Shaping a Minibinder Against a Bacterial Cupin Protein

The target is a bacterial protein containing a cupin domain, and the sequence used here may represent just one domain of it. Its binding site is built mostly from loops, with contributions from strands and a helix, and it mixes aromatic rings and prolines with charged side chains.

Target sequence: MNGFTIVHMDDFERPFPKWALARKALGLQAFGMNITELPPGETIPEHDEVDRDQEEVFVVLSGDATMVIDGAEHAAPAGTFVRLDPEPQRTIVNTGEDACVVLLVSAPRTSGYTPIEWA

The starting design is a helical minibinder of 75 residues: ESPRERRRRLVRELRRALRRLLREAGPGITASELEQAVVAEEYPRSGVSANEFQELLYDAVAGDDRIARAIDRNR

All structures and effects on binding described here come from computational prediction, and none from laboratory measurement. Each variant is built from, and compared with, the best design so far, called the current lead.

The first variant carries E35D in the binder's second helix, where Glu35 lies against target Phe16 and Lys18 and hydrogen bonds to the Lys18 backbone. With E35D in place, predicted binding rises. Asp35 keeps only the Phe16 contact, but binder Glu55 now reaches target Leu21, Leu57 meets target Pro15, and Tyr58 hydrogen bonds to target Glu13. The shorter side chain may let the third helix settle more favorably. This variant becomes the current lead.

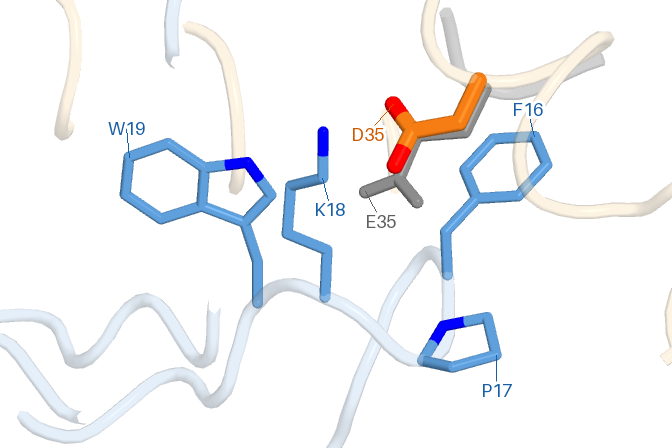
E35D beside target Phe16, Pro17, Lys18 and Trp19, with the old side chain gray, the new one orange and target residues blue. Here and below, any dashes link polar atoms that lie close in one sampled model; the text goes by what most predictions agree on, which may be fewer bonds.

L18D replaces a first-helix leucine that rests against target Phe16. With L18D in place, the binder is predicted to underperform the current lead by a wide margin. No reliable bound arrangement emerges. A likely reason is that burying a carboxylate beside a phenyl ring strips away its water without supplying a polar partner.

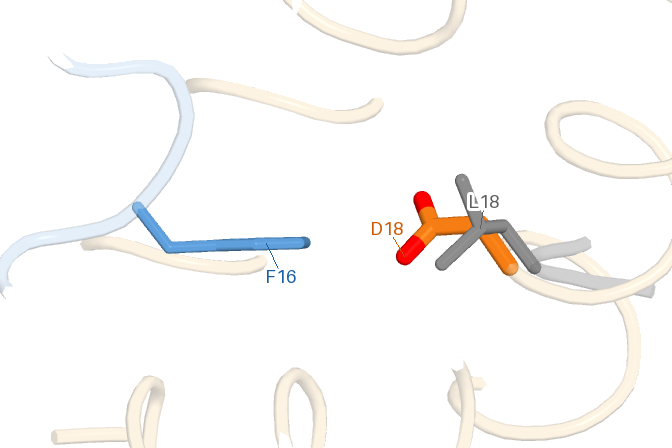
L18D beside target Phe16.

L34I/S49H/Q54A alters binder Leu34, which touches target Phe16, loop residue Ser49, which touches target Arg52 and Gln54, and the binder's own Gln54, which lies on target Trp19. The predicted effect on binding is strongly unfavorable. The binder cannot be placed with confidence. Histidine may crowd the loop, or alanine may leave Trp19 uncovered, but the effects cannot be separated.

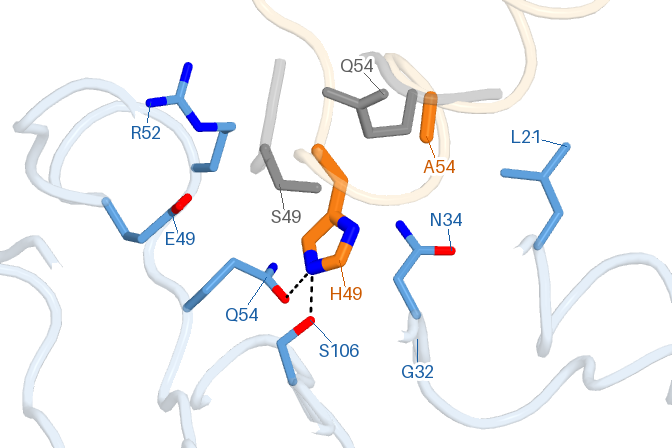
Binder replacements S49H and Q54A near target Asn34, Glu49, Arg52 and Gln54.

Y43T removes a second-helix ring that lies against target His47. What Y43T does, in the prediction, is leave binding about as it was. Thr43 only grazes target Pro45 and Glu46, while binder Asp35 gains a salt bridge to target Lys18 and a hydrogen bond to Trp19. These gains may offset the lost packing. The current lead retains Tyr43.

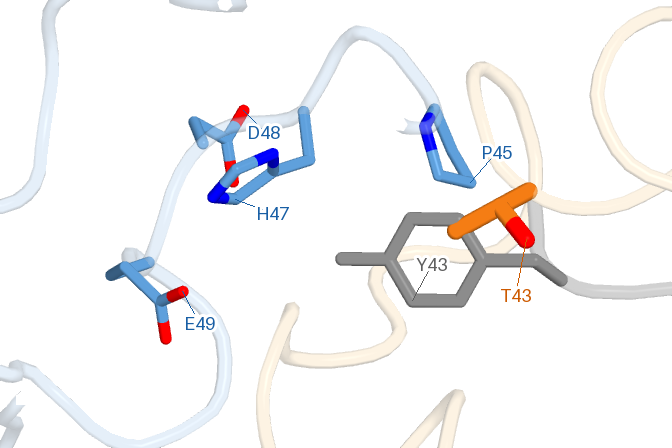
Y43T near target Pro45, His47, Asp48 and Glu49.

A31W/N51S/L57Y enlarges binder Ala31, on target Pro17, and Leu57, on target Pro15 and Phe16. It also shortens Asn51, which hydrogen bonds to target Asn34 and Ser106. The combination leaves the binder's predicted hold far looser than that of the current lead. There is no dependable complex to inspect, though crowding by the new rings and lost hydrogen bonds are both plausible causes.

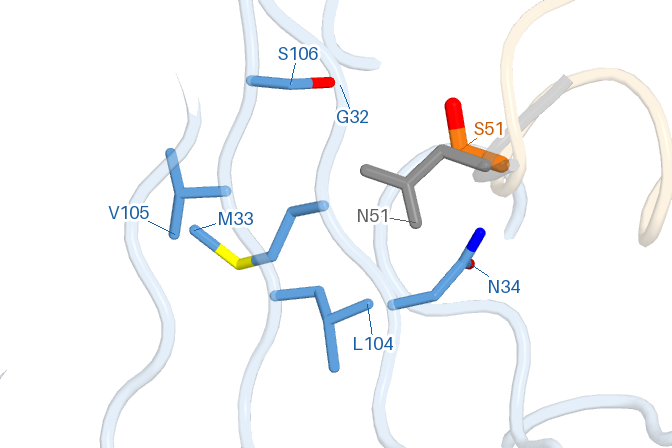
N51S, laid onto the earlier design's pose, near target Gly32, Asn34, Leu104 and Ser106.

L18E/L57V/R75K changes residues around one target loop: binder Leu18 touches its Phe16, Leu57 its Pro15 and Phe16, and Arg75 its Pro17. This form of the binder is expected to grip the target far less tightly. Val57 and Lys75 keep their predecessors' partners, but Glu18 hardly reaches Phe16. As with L18D, an acid at this position is the likeliest cause, although it is not isolated here.

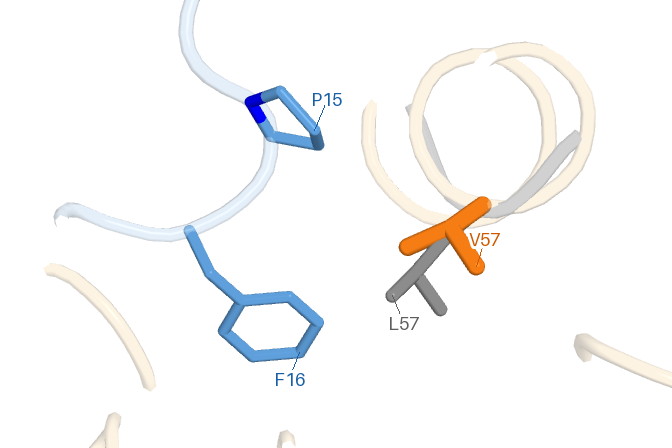
L57V beside target Pro15 and Phe16.

L18V/Y43L/G47A alters binder Leu18, on target Phe16, Tyr43, on target His47, and Gly47, a loop residue that skims target Asp51 and Arg52. With these replacements in place, computed binding falls sharply. The binder finds no convincing position. Valine may be too short to substitute for Leu18, or the loop may need the flexibility of glycine.

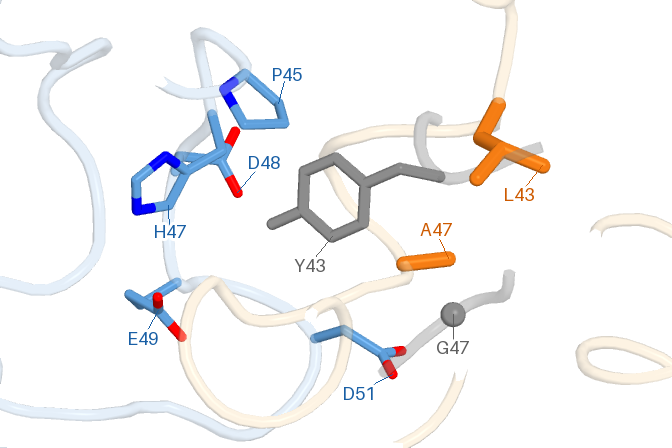
Y43L and G47A near target Pro45, His47 and Asp51.

In A50L/Y58Q/R75A, binder Ala50 starts out touching target His47 and bonding through its backbone to Glu49. Binder Tyr58 hydrogen bonds to target Glu13 and spreads over Arg14, Pro15, Leu21 and Lys24, while Arg75 touches target Pro17. With all three in place, the binder is predicted to outperform the current lead. Leu50 keeps the old contacts and adds target Trp19, Ile44 and Pro45, whereas Gln58 and Ala75 touch less than their predecessors. The added nonpolar packing may explain the gain, but no replacement is tested alone. All three are carried forward.

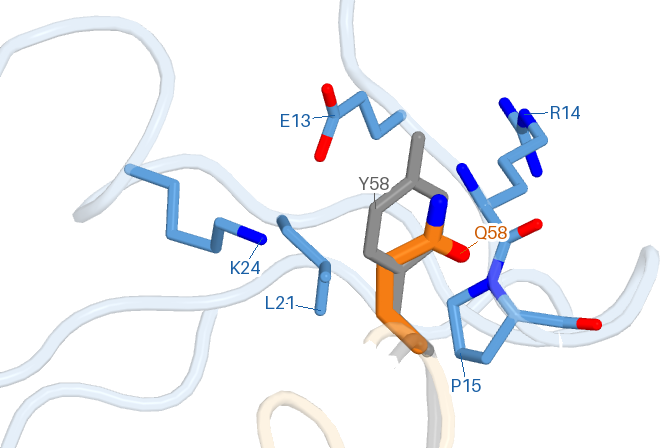
Y58Q among target Glu13, Arg14, Pro15, Leu21 and Lys24.

N51H/Q54L changes the third helix, where Asn51 hydrogen bonds to target Asn34, Ser106 and the Leu104 backbone, and binder Gln54 rests on target Trp19. For binding to the target, the pair is modelled as favorable. His51 gives up those bonds and lies against target Gly32 and Asn34, and Leu54 stays on Trp19. Binder Ser32 and Asp35 gain hydrogen bonds to target Glu42 and Trp19, respectively. Leucine probably suits the indole ring better than a polar amide does, though either replacement could be responsible. Both join the current lead.

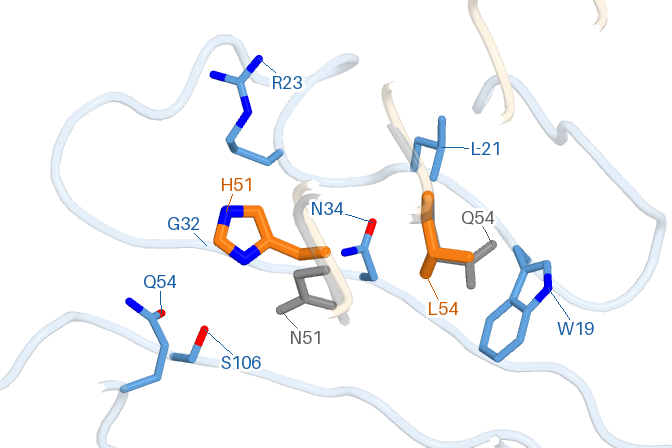
N51H and Q54L near target Trp19, Gly32, Asn34 and Ser106.

A31Y/Q58I replaces binder Ala31, on target Pro17, and Gln58, which in the current lead hydrogen bonds to target Glu13 and touches Pro15 and Leu21. What the pair does is greatly reduce predicted binding. Both new residues keep the same neighbors, but isoleucine cannot make the hydrogen bond, and binder Leu50 loses target His47 and Glu49. The bulk of Tyr31 may shift the whole binder.

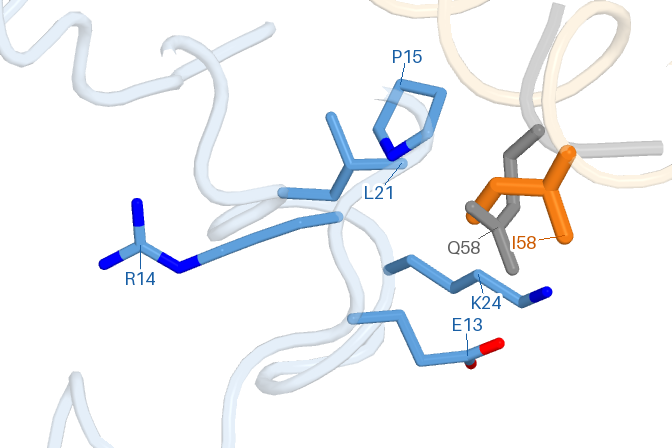
Q58I near target Glu13, Pro15 and Leu21.

Y43R/E55Y replaces binder Tyr43, on target Pro45 and His47, and Glu55, which forms a salt bridge with target Arg23. The pair leaves the computed hold on the target much looser. Arg43 pairs with target Asp51, and Tyr55 hydrogen bonds to the backbone of target Arg23 and Lys24. However, the Arg23 salt bridge disappears, as does the one from binder Asp59 to target Lys24. This basic patch may prefer acidic partners.

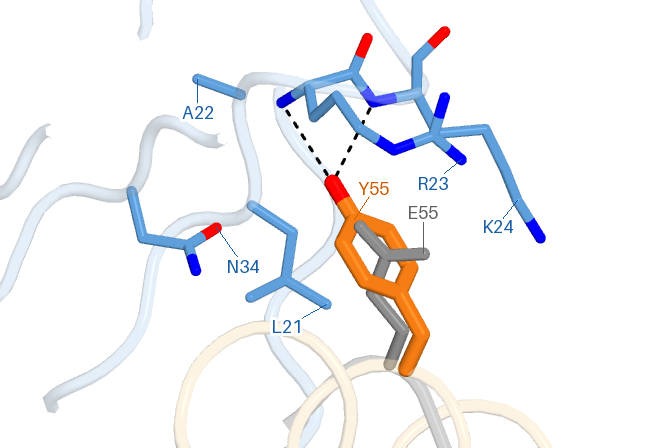
E55Y near target Leu21, Arg23 and Lys24.

L50F/L54Q/Q58F alters binder Leu50, on target His47, Leu54, on target Trp19, and Gln58, bonded to target Glu13. This form is predicted to grip the target less tightly. Phe50 adds contact with target Trp19 and Phe58 with target Arg14, but the Glu13 hydrogen bond is lost, along with that from binder Asp35 to Trp19. The extra ring surface apparently fails to repay these losses and the return to a polar residue at position 54.

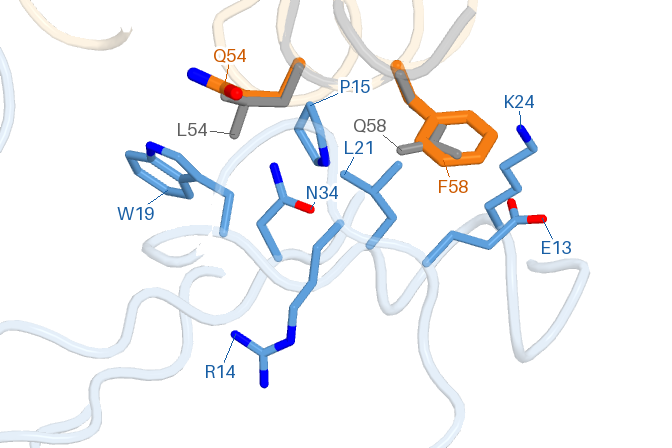
Q58F and L54Q near target Glu13, Pro15, Trp19 and Leu21.

E52N/L57Y replaces binder Glu52, the salt bridge partner of target Arg52, and Leu57, which sits on target Pro15 and Phe16. With the pair in place, predicted binding falls steeply. Asn52 has no lasting contact with the target, and Tyr57 keeps only Phe16. Both the missing charge pair and an oversized ring could contribute.

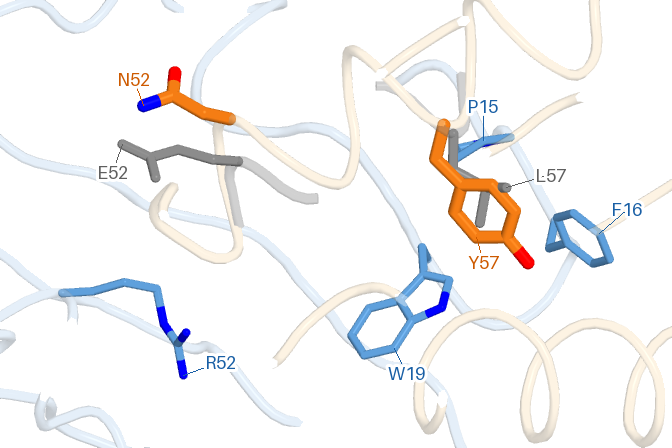
L57Y and E52N near target Pro15, Phe16, Trp19 and Arg52.

L34E changes only binder Leu34, a second-helix neighbor of target Phe16. With L34E in place, the modelled binder underperforms the current lead severely. Glu34 makes no consistent target contact, and a new salt bridge from binder Asp35 to target Lys18 does not compensate. This single replacement suggests, as L18D does, that Phe16 needs nonpolar cover from these positions.

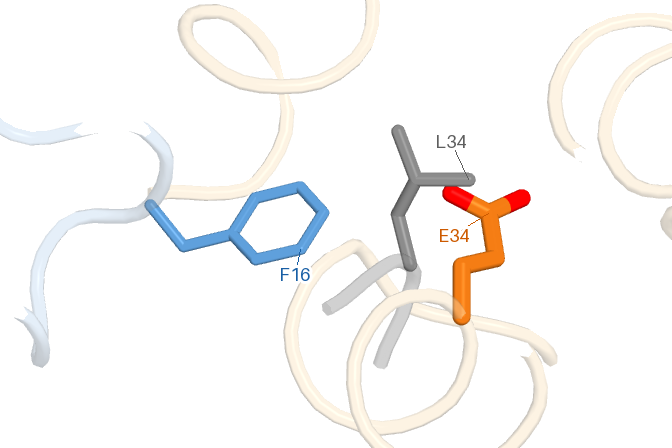
L34E beside target Phe16.

R8E/V39A/L50F alters binder Arg8, which has no regular target partner, Val39, on target Pro45, and Leu50, on target His47. The computed effect on binding is unfavorable. Glu8 remains out of contact, Ala39 still meets Pro45, and Phe50 adds target Trp19 and Pro45. Meanwhile binder Val38 loses target Phe16, and Tyr43 loses Pro45. Tyr43 suffers that loss in both Phe50 variants, so the new ring may be displacing it.

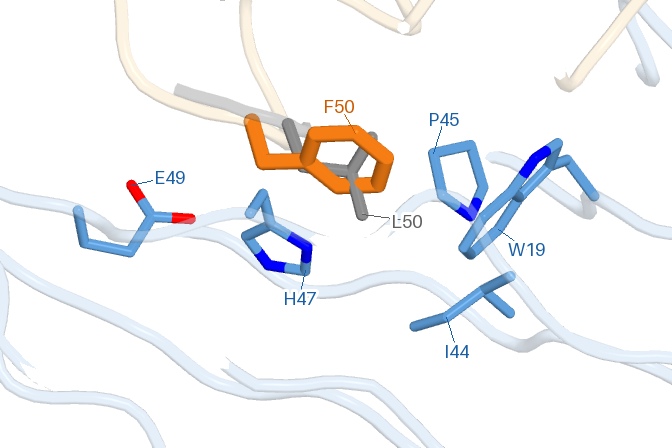
L50F among target Trp19, Ile44, Pro45, His47 and Glu49.

S32H/Y43F replaces binder Ser32, hydrogen bonded to target Glu42, and Tyr43, on target Pro45 and His47. What the pair does, essentially, is leave predicted binding unchanged. His32 preserves the hydrogen bond and Phe43 the ring contacts, although binder Leu50 slips off His47. The tyrosine hydroxyl therefore seems dispensable. Neither replacement is adopted.

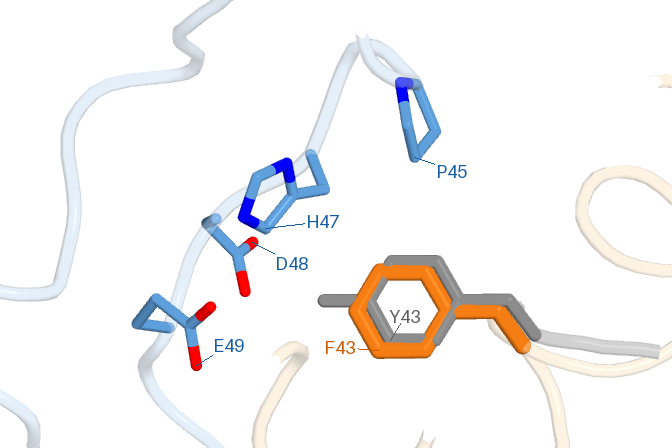
Y43F near target Pro45, His47, Asp48 and Glu49.

L34A/E52Q/E55G shortens binder Leu34, on target Phe16, and removes the charges of Glu52 and Glu55, which pair with target Arg52 and Arg23. The combination leaves the expected hold far looser than that of the current lead. Ala34 still touches Phe16, but both salt bridges vanish. Their loss is a plausible cause, and glycine may also weaken the third helix.

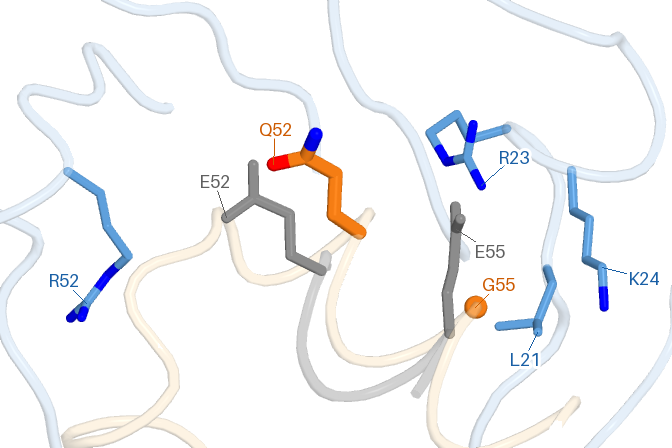
E55G and E52Q near target Leu21, Arg23, Lys24 and Arg52.

L34F/D35N/H51Y alters binder Leu34 and Asp35, both on target Phe16, with Asp35 also bonded to target Trp19, and His51, on target Gly32 and Asn34. This form is predicted to grip the target much less tightly. No trustworthy complex results, so contacts cannot explain the loss, though the larger rings may simply not fit.

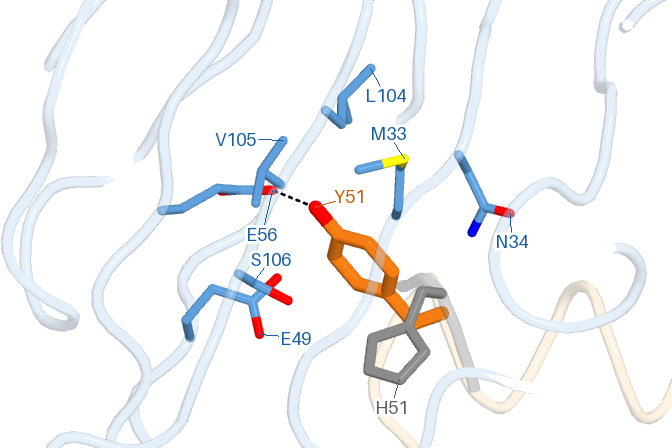
H51Y near target Met33, Asn34, Glu49 and Ser106.

L54K/V61I/A75V replaces binder Leu54, on target Trp19, along with Val61 and Ala75, which just brush target Pro15 and Pro17, respectively. With these in place, modelled binding falls markedly. Lys54 stays on Trp19, Ile61 engages target Pro15 and Phe16, Val75 remains peripheral, and binder Tyr43 loses target Pro45. These changes hardly explain so large a drop. One possibility is the cost of partly burying the lysine's charge.

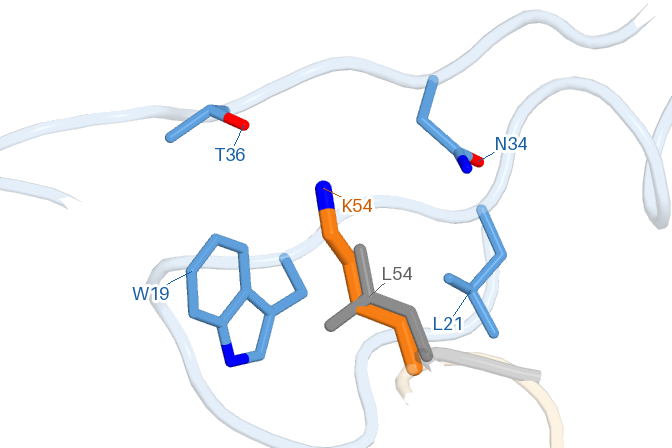
L54K near target Trp19, Leu21, Asn34 and Thr36.

The best design overall is thus E35D/A50L/N51H/Q54L/Y58Q/R75A. It is predicted to bind far better than the starting design, and its interface is modelled with confidence.

Final sequence: ESPRERRRRLVRELRRALRRLLREAGPGITASELDQAVVAEEYPRSGVSLHEFLELLQDAVAGDDRIARAIDRNA

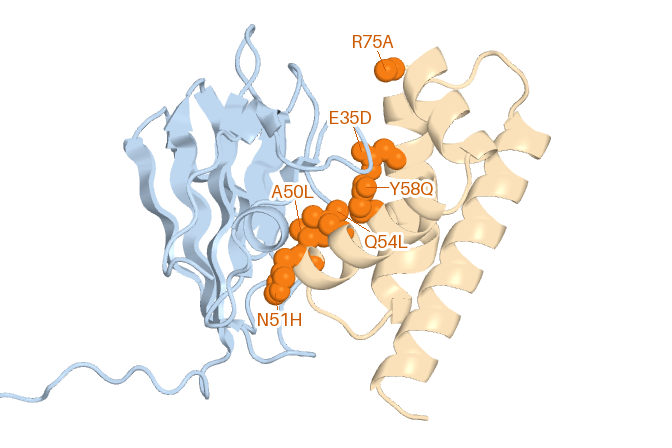
The whole final complex, with the target pale blue, the binder pale orange and side chains that differ from the start as orange spheres.

The predictions favor, most clearly, a largely nonpolar enclosure for target Phe16, provided by binder Leu34, Val38, Leu57 and Ile71. They also favor keeping binder Leu18, although it is not a steady contact in the final complex, and they prefer aspartate to glutamate at position 35. On evidence from combined replacements, they favor leucines at binder positions 50 and 54, against target His47 and Trp19, histidine at 51 against target Gly32 and Asn34, and glutamine at 58 for a hydrogen bond to target Glu13. Binder Glu52, Glu55 and Asp59 supply the negative charges that face target Arg52, Arg23 and Lys24.

Binder position 43 tolerates threonine or phenylalanine, and position 32 histidine. The clearest thing to avoid is an acid at position 18 or 34. Less certainly, the predictions also disfavor large rings at 31, 50 and 57, lysine at 54, and loss of the acids at 52 and 55. Added contacts alone are a poor guide, since several variants gain them while predicted binding falls.